Researcher: The binder covers a surface of loops and strands, plus a little helix, on peptide-methionine (R)-S-oxide reductase from Panagrolaimidae.

The target is: MSEAKEIPYEKSALERLGKKDVKEVTDEEWKSVLTPHEYEITRKAGTELPNTGNYNLTFNPGKYTCKCCGTELFVSDAKFRTKCGWPAFGESVGKDLNIIRLPCFKKDYERTEIRCKICDAHLGHVFQEDNTPTGERYCVNSCAIDFKDETPSS

The starting minibinder is: PPYEELYRYVDSGKFKNENEKKVIKFLIENSDIIAEEFYKKVGIDKNNQEKLEKELRESYKEYAKKKFPDISDKEIDEAVEFFMRNYPP

Modeller: Every structure and change in binding here is a computed prediction, with no laboratory measurement.

Researcher: The first step is R8Y in helix 1 and E36T in helix 2. Binder Arg8 grazes target Gln128, while Glu36 has no stable partner. What happens?

Modeller: It underperforms the start in silico. Tyr8 finds no lasting contact and Thr36 only brushes target Asn51. The contacts leave the decline unexplained.

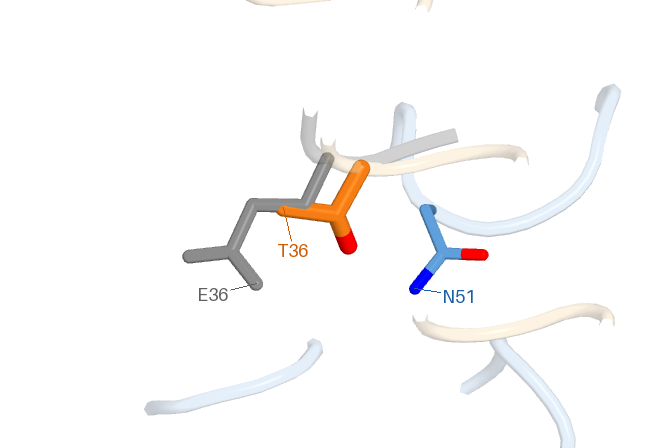
E36T beside target Asn51, with the old side chain gray, the new orange and target residues blue. Here and below, any dashes link polar atoms that lie close in one sampled model; only those that persist from model to model count as bonds in the text.

Researcher: What about L56E in helix 3, with Y87M and P89L in the tail? Binder Leu56 and Tyr87 touch target Pro50; Tyr87 and Pro89 touch target Thr47 and Trp86.

Modeller: This underperforms in silico. Leu89 keeps its site, but Met87 leaves Thr47 and Glu56 hardly reaches Pro50. A charge may suit that nonpolar ring poorly.

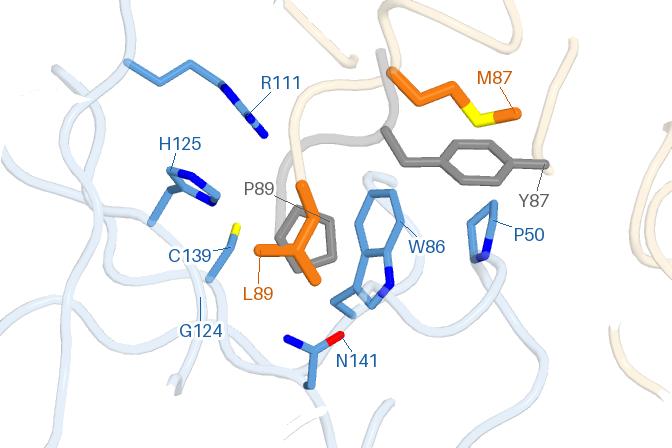
P89L and Y87M near target Pro50, Trp86 and Cys139.

Researcher: And Y3M, R85Y and P88M? Binder Tyr3, in the opening loop, and Pro88, in the tail, touch target Trp86. Arg85, in helix 4, pairs with target Asp108.

Modeller: The trio underperforms in silico. Met3 disengages, Met88 shifts toward target Leu49, and Tyr85 rests on target Lys107. Losing the salt bridge plausibly contributes.

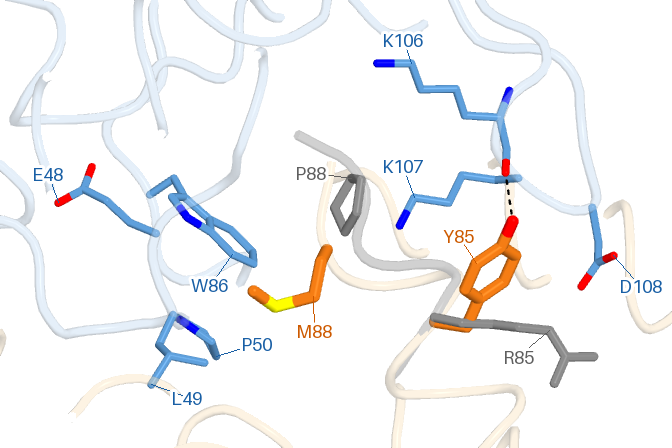
P88M and R85Y near target Leu49, Trp86 and Asp108, with the old binder overlaid on the new pose.

Researcher: Next are P2W, L6V and N86H. The opening loop's Pro2 touches target Lys83 and Cys84. Helix 1's Leu6 and helix 4's Asn86 touch target Tyr109, and Asn86 hydrogen-bonds to target Asp108.

Modeller: In silico, it underperforms. Trp2 keeps only Cys84, the shorter Val6 scarcely reaches Tyr109, and His86 loses the bond to Asp108's backbone, suggesting a looser fit.

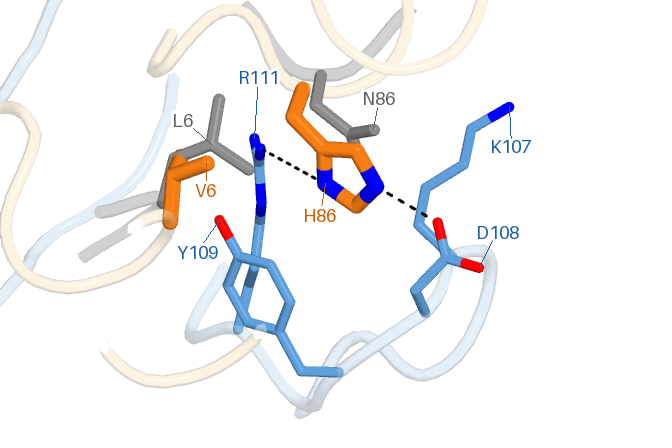
N86H and L6V beside target Asp108 and Tyr109.

Researcher: How about Y9R, A35L and P89Y? Helix 1's Tyr9 lies on target Asp108 and Tyr109, helix 2's Ala35 grazes target Asn51, and Pro89 nestles among target Thr47, Trp86, Cys139 and Asn141.

Modeller: That underperforms heavily in silico. Arg9 keeps its partners and Leu35 adds packing, but Tyr89 loses Cys139 and Asn141. Its ring may be too bulky there.

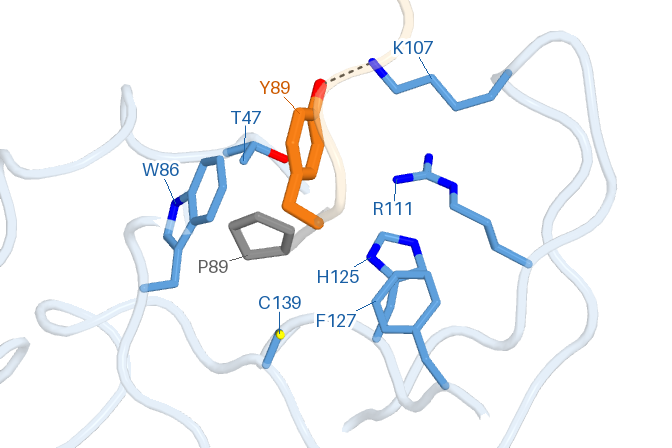
P89Y near target Thr47, Trp86 and Cys139.

Researcher: And E5P, Y9F and P89I? Binder Glu5, in helix 1, touches target Tyr109 and Phe127; Tyr9 and Pro89 sit as before.

Modeller: The combination underperforms in silico. Phe9 and Ile89 preserve their packing, but Pro5 loses Phe127 and binder Tyr3 leaves target Trp86. Proline may reshape the helix's start.

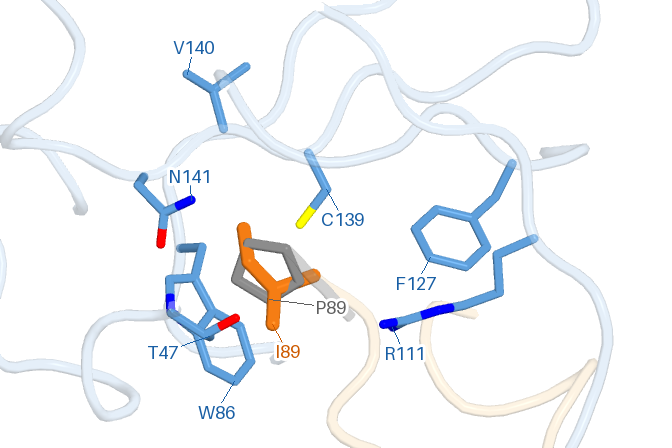
P89I among target Trp86, Cys139 and Val140.

Researcher: What of P2M and R8Q? Binder Pro2 rests on target Lys83 and Cys84, and Arg8 skims target Gln128.

Modeller: They underperform by a wide margin in silico. Both replacements keep those contacts, yet binder Tyr3 loses target Cys84 and Trp86. Perhaps the rigid proline helps position its neighbour.

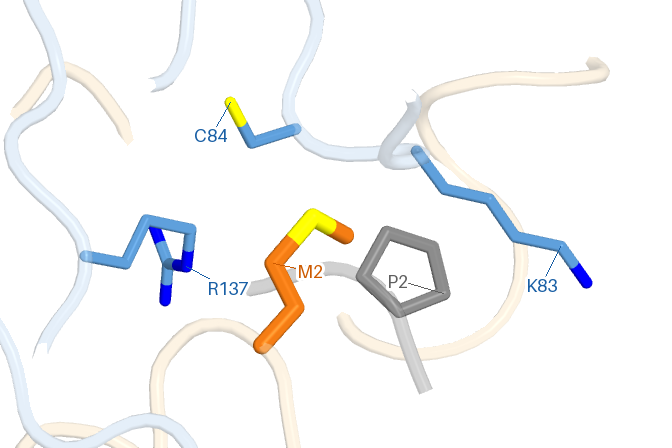
P2M beside target Lys83, Cys84 and Arg137.

Researcher: Consider L52H, N86R and P89S. Binder Leu52, in helix 3, touches target Leu49; Asn86 bonds to target Asp108, and Pro89 packs against target Thr47 and Cys139.

Modeller: This greatly underperforms in silico. Arg86 gains a salt bridge to Asp108, but His52 detaches and Ser89 loses Thr47 and Cys139. The lost nonpolar packing probably outweighs the gain.

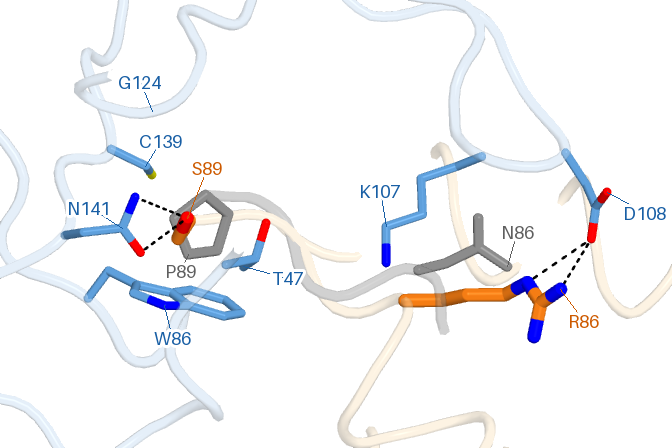
P89S and N86R near target Trp86, Asp108 and Asn141.

Researcher: And Q49E with P88R? Binder Gln49, in helix 3, touches target His37, while Pro88 lies against target Trp86, Phe127 and Cys139.

Modeller: The pair outperforms the start in silico, and both swaps enter the best design so far. Glu49 hydrogen-bonds to target His37 and the backbone of target Leu49. Arg88 trades proline's contacts for packing and a hydrogen bond at target Thr47, while binder Tyr3 reaches Phe127. The new polar bonds may help, though neither swap is isolated.

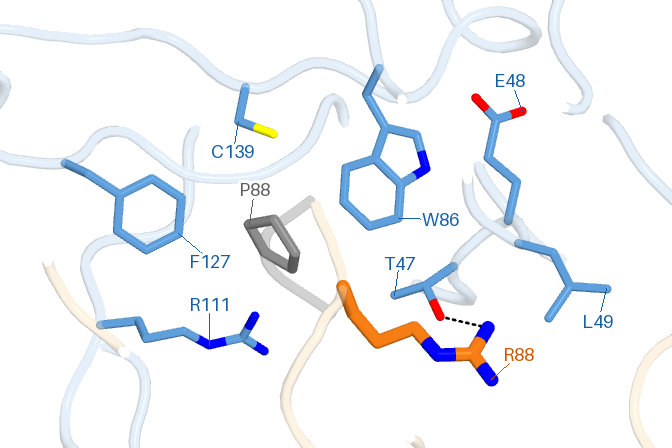
P88R near target Thr47, Trp86 and Phe127.

Researcher: From that design, what about E5D, F82Y and P89L? Binder Glu5 touches target Phe127, helix 4's Phe82 touches target Asp108, and Pro89's backbone bonds to target His125.

Modeller: In silico, this underperforms the best design so far. Asp5 adds target Tyr109, but Tyr82 disengages and Leu89 loses target Thr47 and His125. Those losses may explain it.

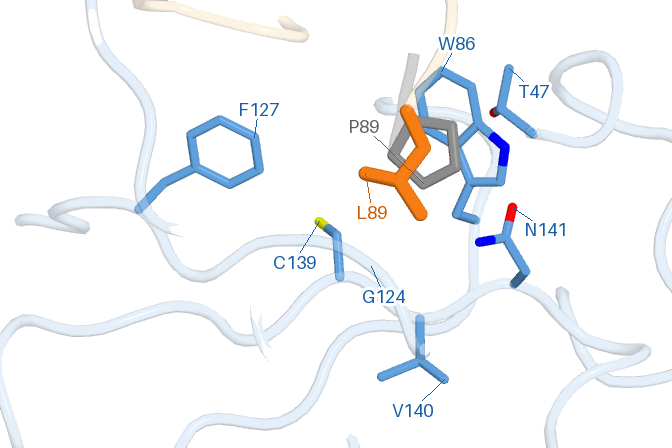
P89L among target Thr47, Trp86 and Cys139.

Researcher: Next come Y3G and P89D. Binder Tyr3 touches target Trp86 and Phe127 and bonds to target Tyr109; Pro89 also touches Trp86.

Modeller: They underperform sharply in silico. Gly3 merely grazes target Arg137, and Asp89 makes hydrogen bonds but leaves Trp86 and target Cys139. This aromatic patch seems to prefer nonpolar cover.

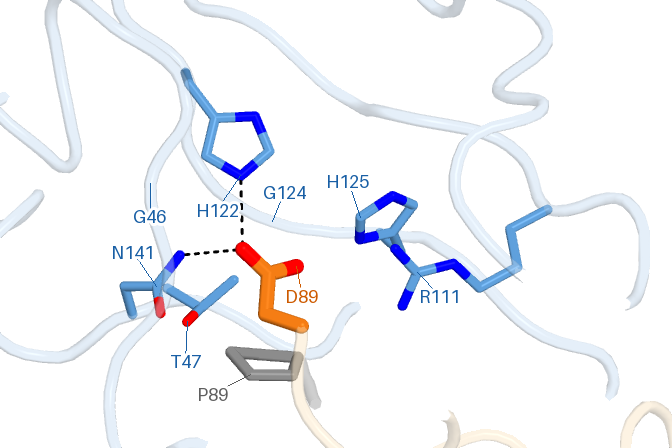
P89D near target His122, His125 and Asn141.

Researcher: How about Y3F, E4Q and E49Q? Binder Tyr3 sits as before, helix 1's Glu4 lies near target Glu129 and Asp130, and Glu49 bonds to target His37.

Modeller: This outperforms the best design so far in silico, and all three swaps carry forward. Phe3 packs against target Cys84, Trp86 and Phe127. Gln4 bonds to Glu129 and Asp130's backbone, binder Arg8 gains a salt bridge to Asp130, and the restored Gln49 rests on His37. Relief of repulsion between acids is a likely contributor, but the swaps cannot be separated.

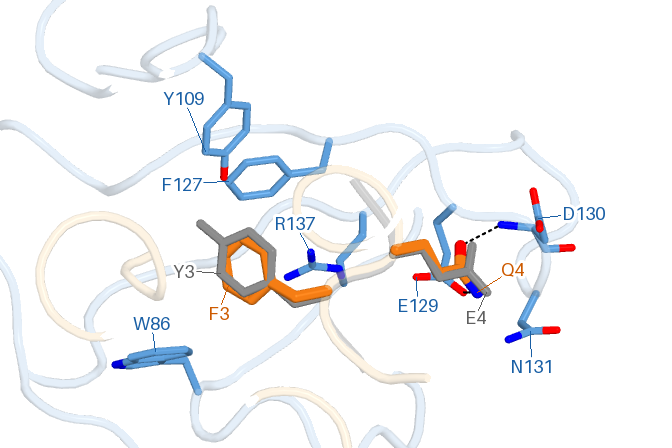
Y3F and E4Q near target Trp86, Phe127, Glu129 and Asp130.

Researcher: What follows from Y39L and R85H? Binder Tyr39, in helix 2, bonds to target Pro50's backbone, and Arg85 pairs with target Asp108.

Modeller: The result underperforms in silico. Leu39 still touches target Asn51 and Thr52, and His85 meets target Lys107, but the hydrogen bond and salt bridge are gone. Either loss could matter.

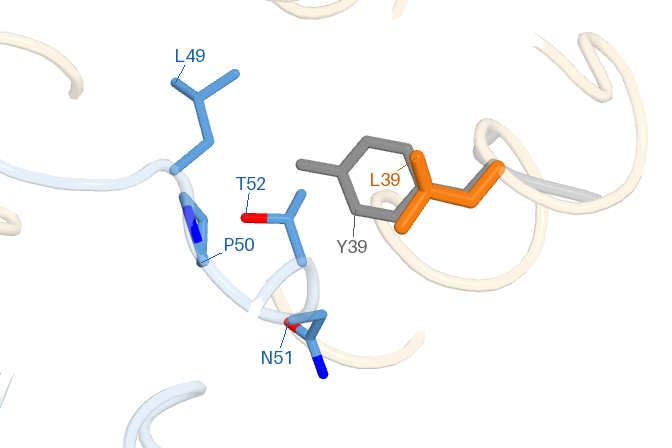
Y39L beside target Pro50, Asn51 and Thr52.

Researcher: And K46N, Y87M and P89Q? Binder Lys46, in a loop, skims target His37; Tyr87 bonds to target Cys84's backbone, and Pro89's partners include target Asn141.

Modeller: In silico, that underperforms by far. Asn46 settles against His37, but Met87 trades Cys84 for target Pro50 and Gln89 loses Asn141. The tail probably fits less snugly.

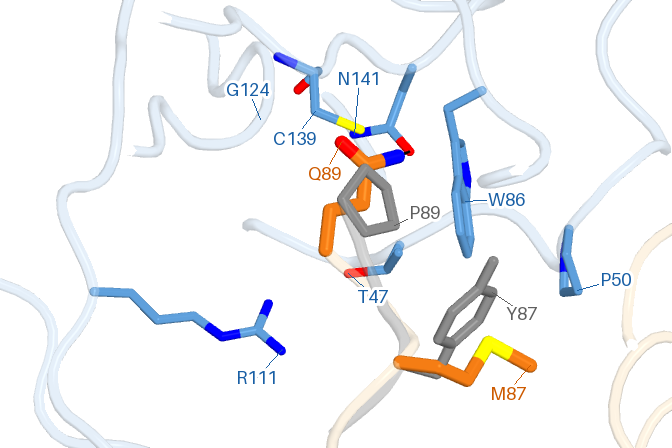
P89Q and Y87M near target Pro50, Trp86 and Asn141.

Researcher: What about A35Y, Y39F and K46Q? Binder Ala35 touches target Asn51, Tyr39 bonds to target Pro50, and Lys46 brushes target Thr52.

Modeller: It underperforms in silico. Tyr35 bonds to the target backbone at Lys83 and Gly85, and Gln46 at Thr52, but Phe39 loses the Pro50 bond. As with Leu39, the missing hydroxyl may be costly.

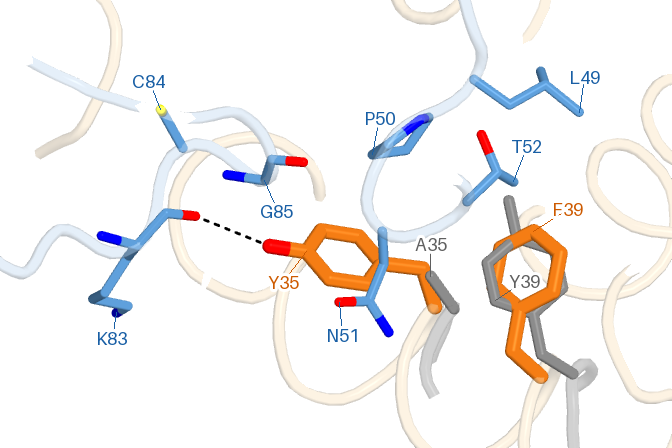
A35Y and Y39F near target Pro50, Asn51, Lys83 and Gly85.

Researcher: Take Q4Y, E5I and Q49N. Binder Gln4 bonds to target Glu129 and Asp130, Glu5 bonds to target Gln128's backbone, and Gln49 touches target His37.

Modeller: This step underperforms severely in silico. Ile5 packs against target Tyr109 and Phe127, while Tyr4 and Asn49 make only glancing contact. Losing the hydrogen bonds along the acidic stretch probably hurts.

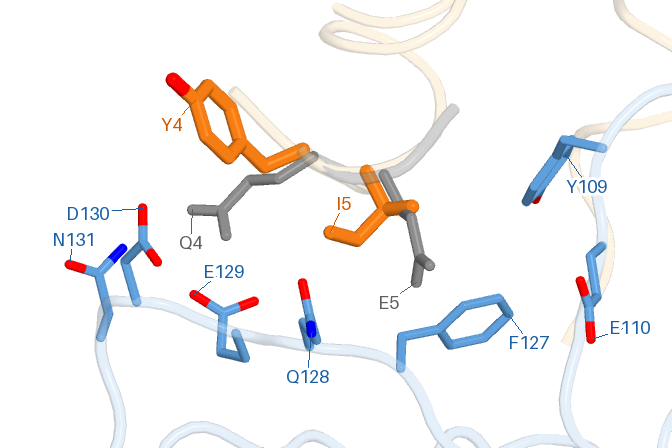
E5I and Q4Y near target Phe127, Glu129 and Asp130.

Researcher: And Y9N, Y87H and R88K? Binder Tyr9 touches target Tyr109, Tyr87 touches target Cys84 and Trp86, and Arg88 touches target Thr47, its backbone bonding to target Arg111.

Modeller: They underperform by a large margin in silico. Most of those contacts survive, but Lys88 lacks the Arg111 bond and binder Phe3 leaves target Trp86 and Phe127. The binder's two ends may depend on each other for placement.

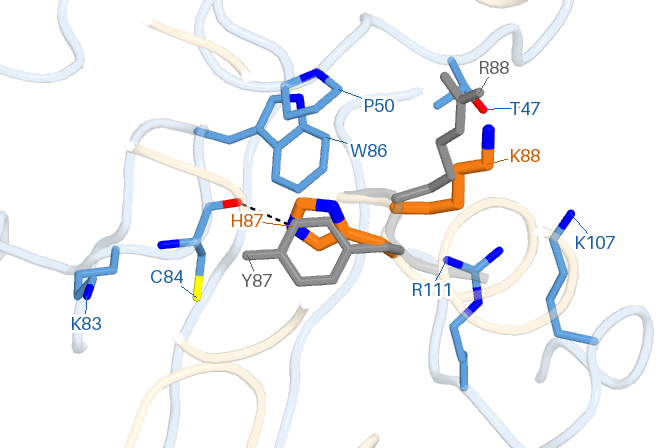
R88K and Y87H near target Thr47, Cys84, Trp86 and Arg111.

Researcher: Which design is best overall?

Modeller: The one carrying Y3F, E4Q and P88R. It far outperforms the start in silico, with a confidently predicted interface.

Its sequence is: PPFQELYRYVDSGKFKNENEKKVIKFLIENSDIIAEEFYKKVGIDKNNQEKLEKELRESYKEYAKKKFPDISDKEIDEAVEFFMRNYRP

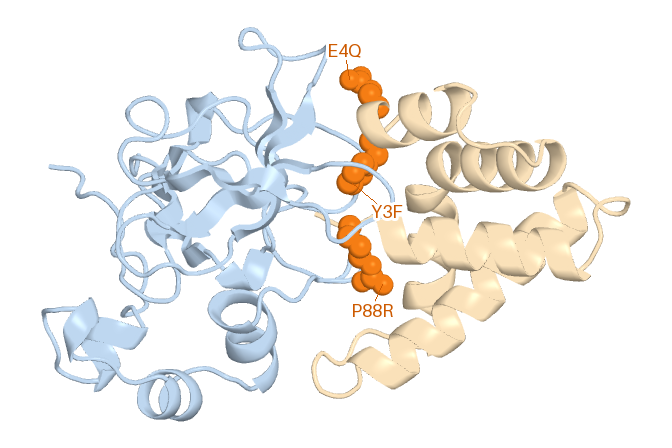
The whole final complex, with the target pale blue, the binder pale orange and side chains that differ from the start as orange spheres.

Researcher: What does this target want from a binder?

Modeller: Swaps always come in groups here, so individual preferences are inferences. The predictions favor rings around target Trp86, supplied by binder Phe3, Tyr87 and Pro89, with Pro2 alongside and Arg88 against target Thr47. Facing target Glu129 and Asp130, they favor a neutral hydrogen-bonding Gln4 and a positive Arg8. Binder Arg85 and Asn86 offer charge and hydrogen bonds to target Asp108, while binder Leu6 and Tyr9 cover target Tyr109. Binder Tyr39 offers a hydroxyl to target Pro50's backbone, and binder Leu52 gives target Leu49 a nonpolar partner.

The predictions disfavor an acid at binder position 4, stripping the ring from position 3, and giving up Tyr39's hydroxyl or Arg85's charge. They also favor leaving Pro2 and Pro89 alone, since every design replacing either underperforms in silico, even when new contacts appear.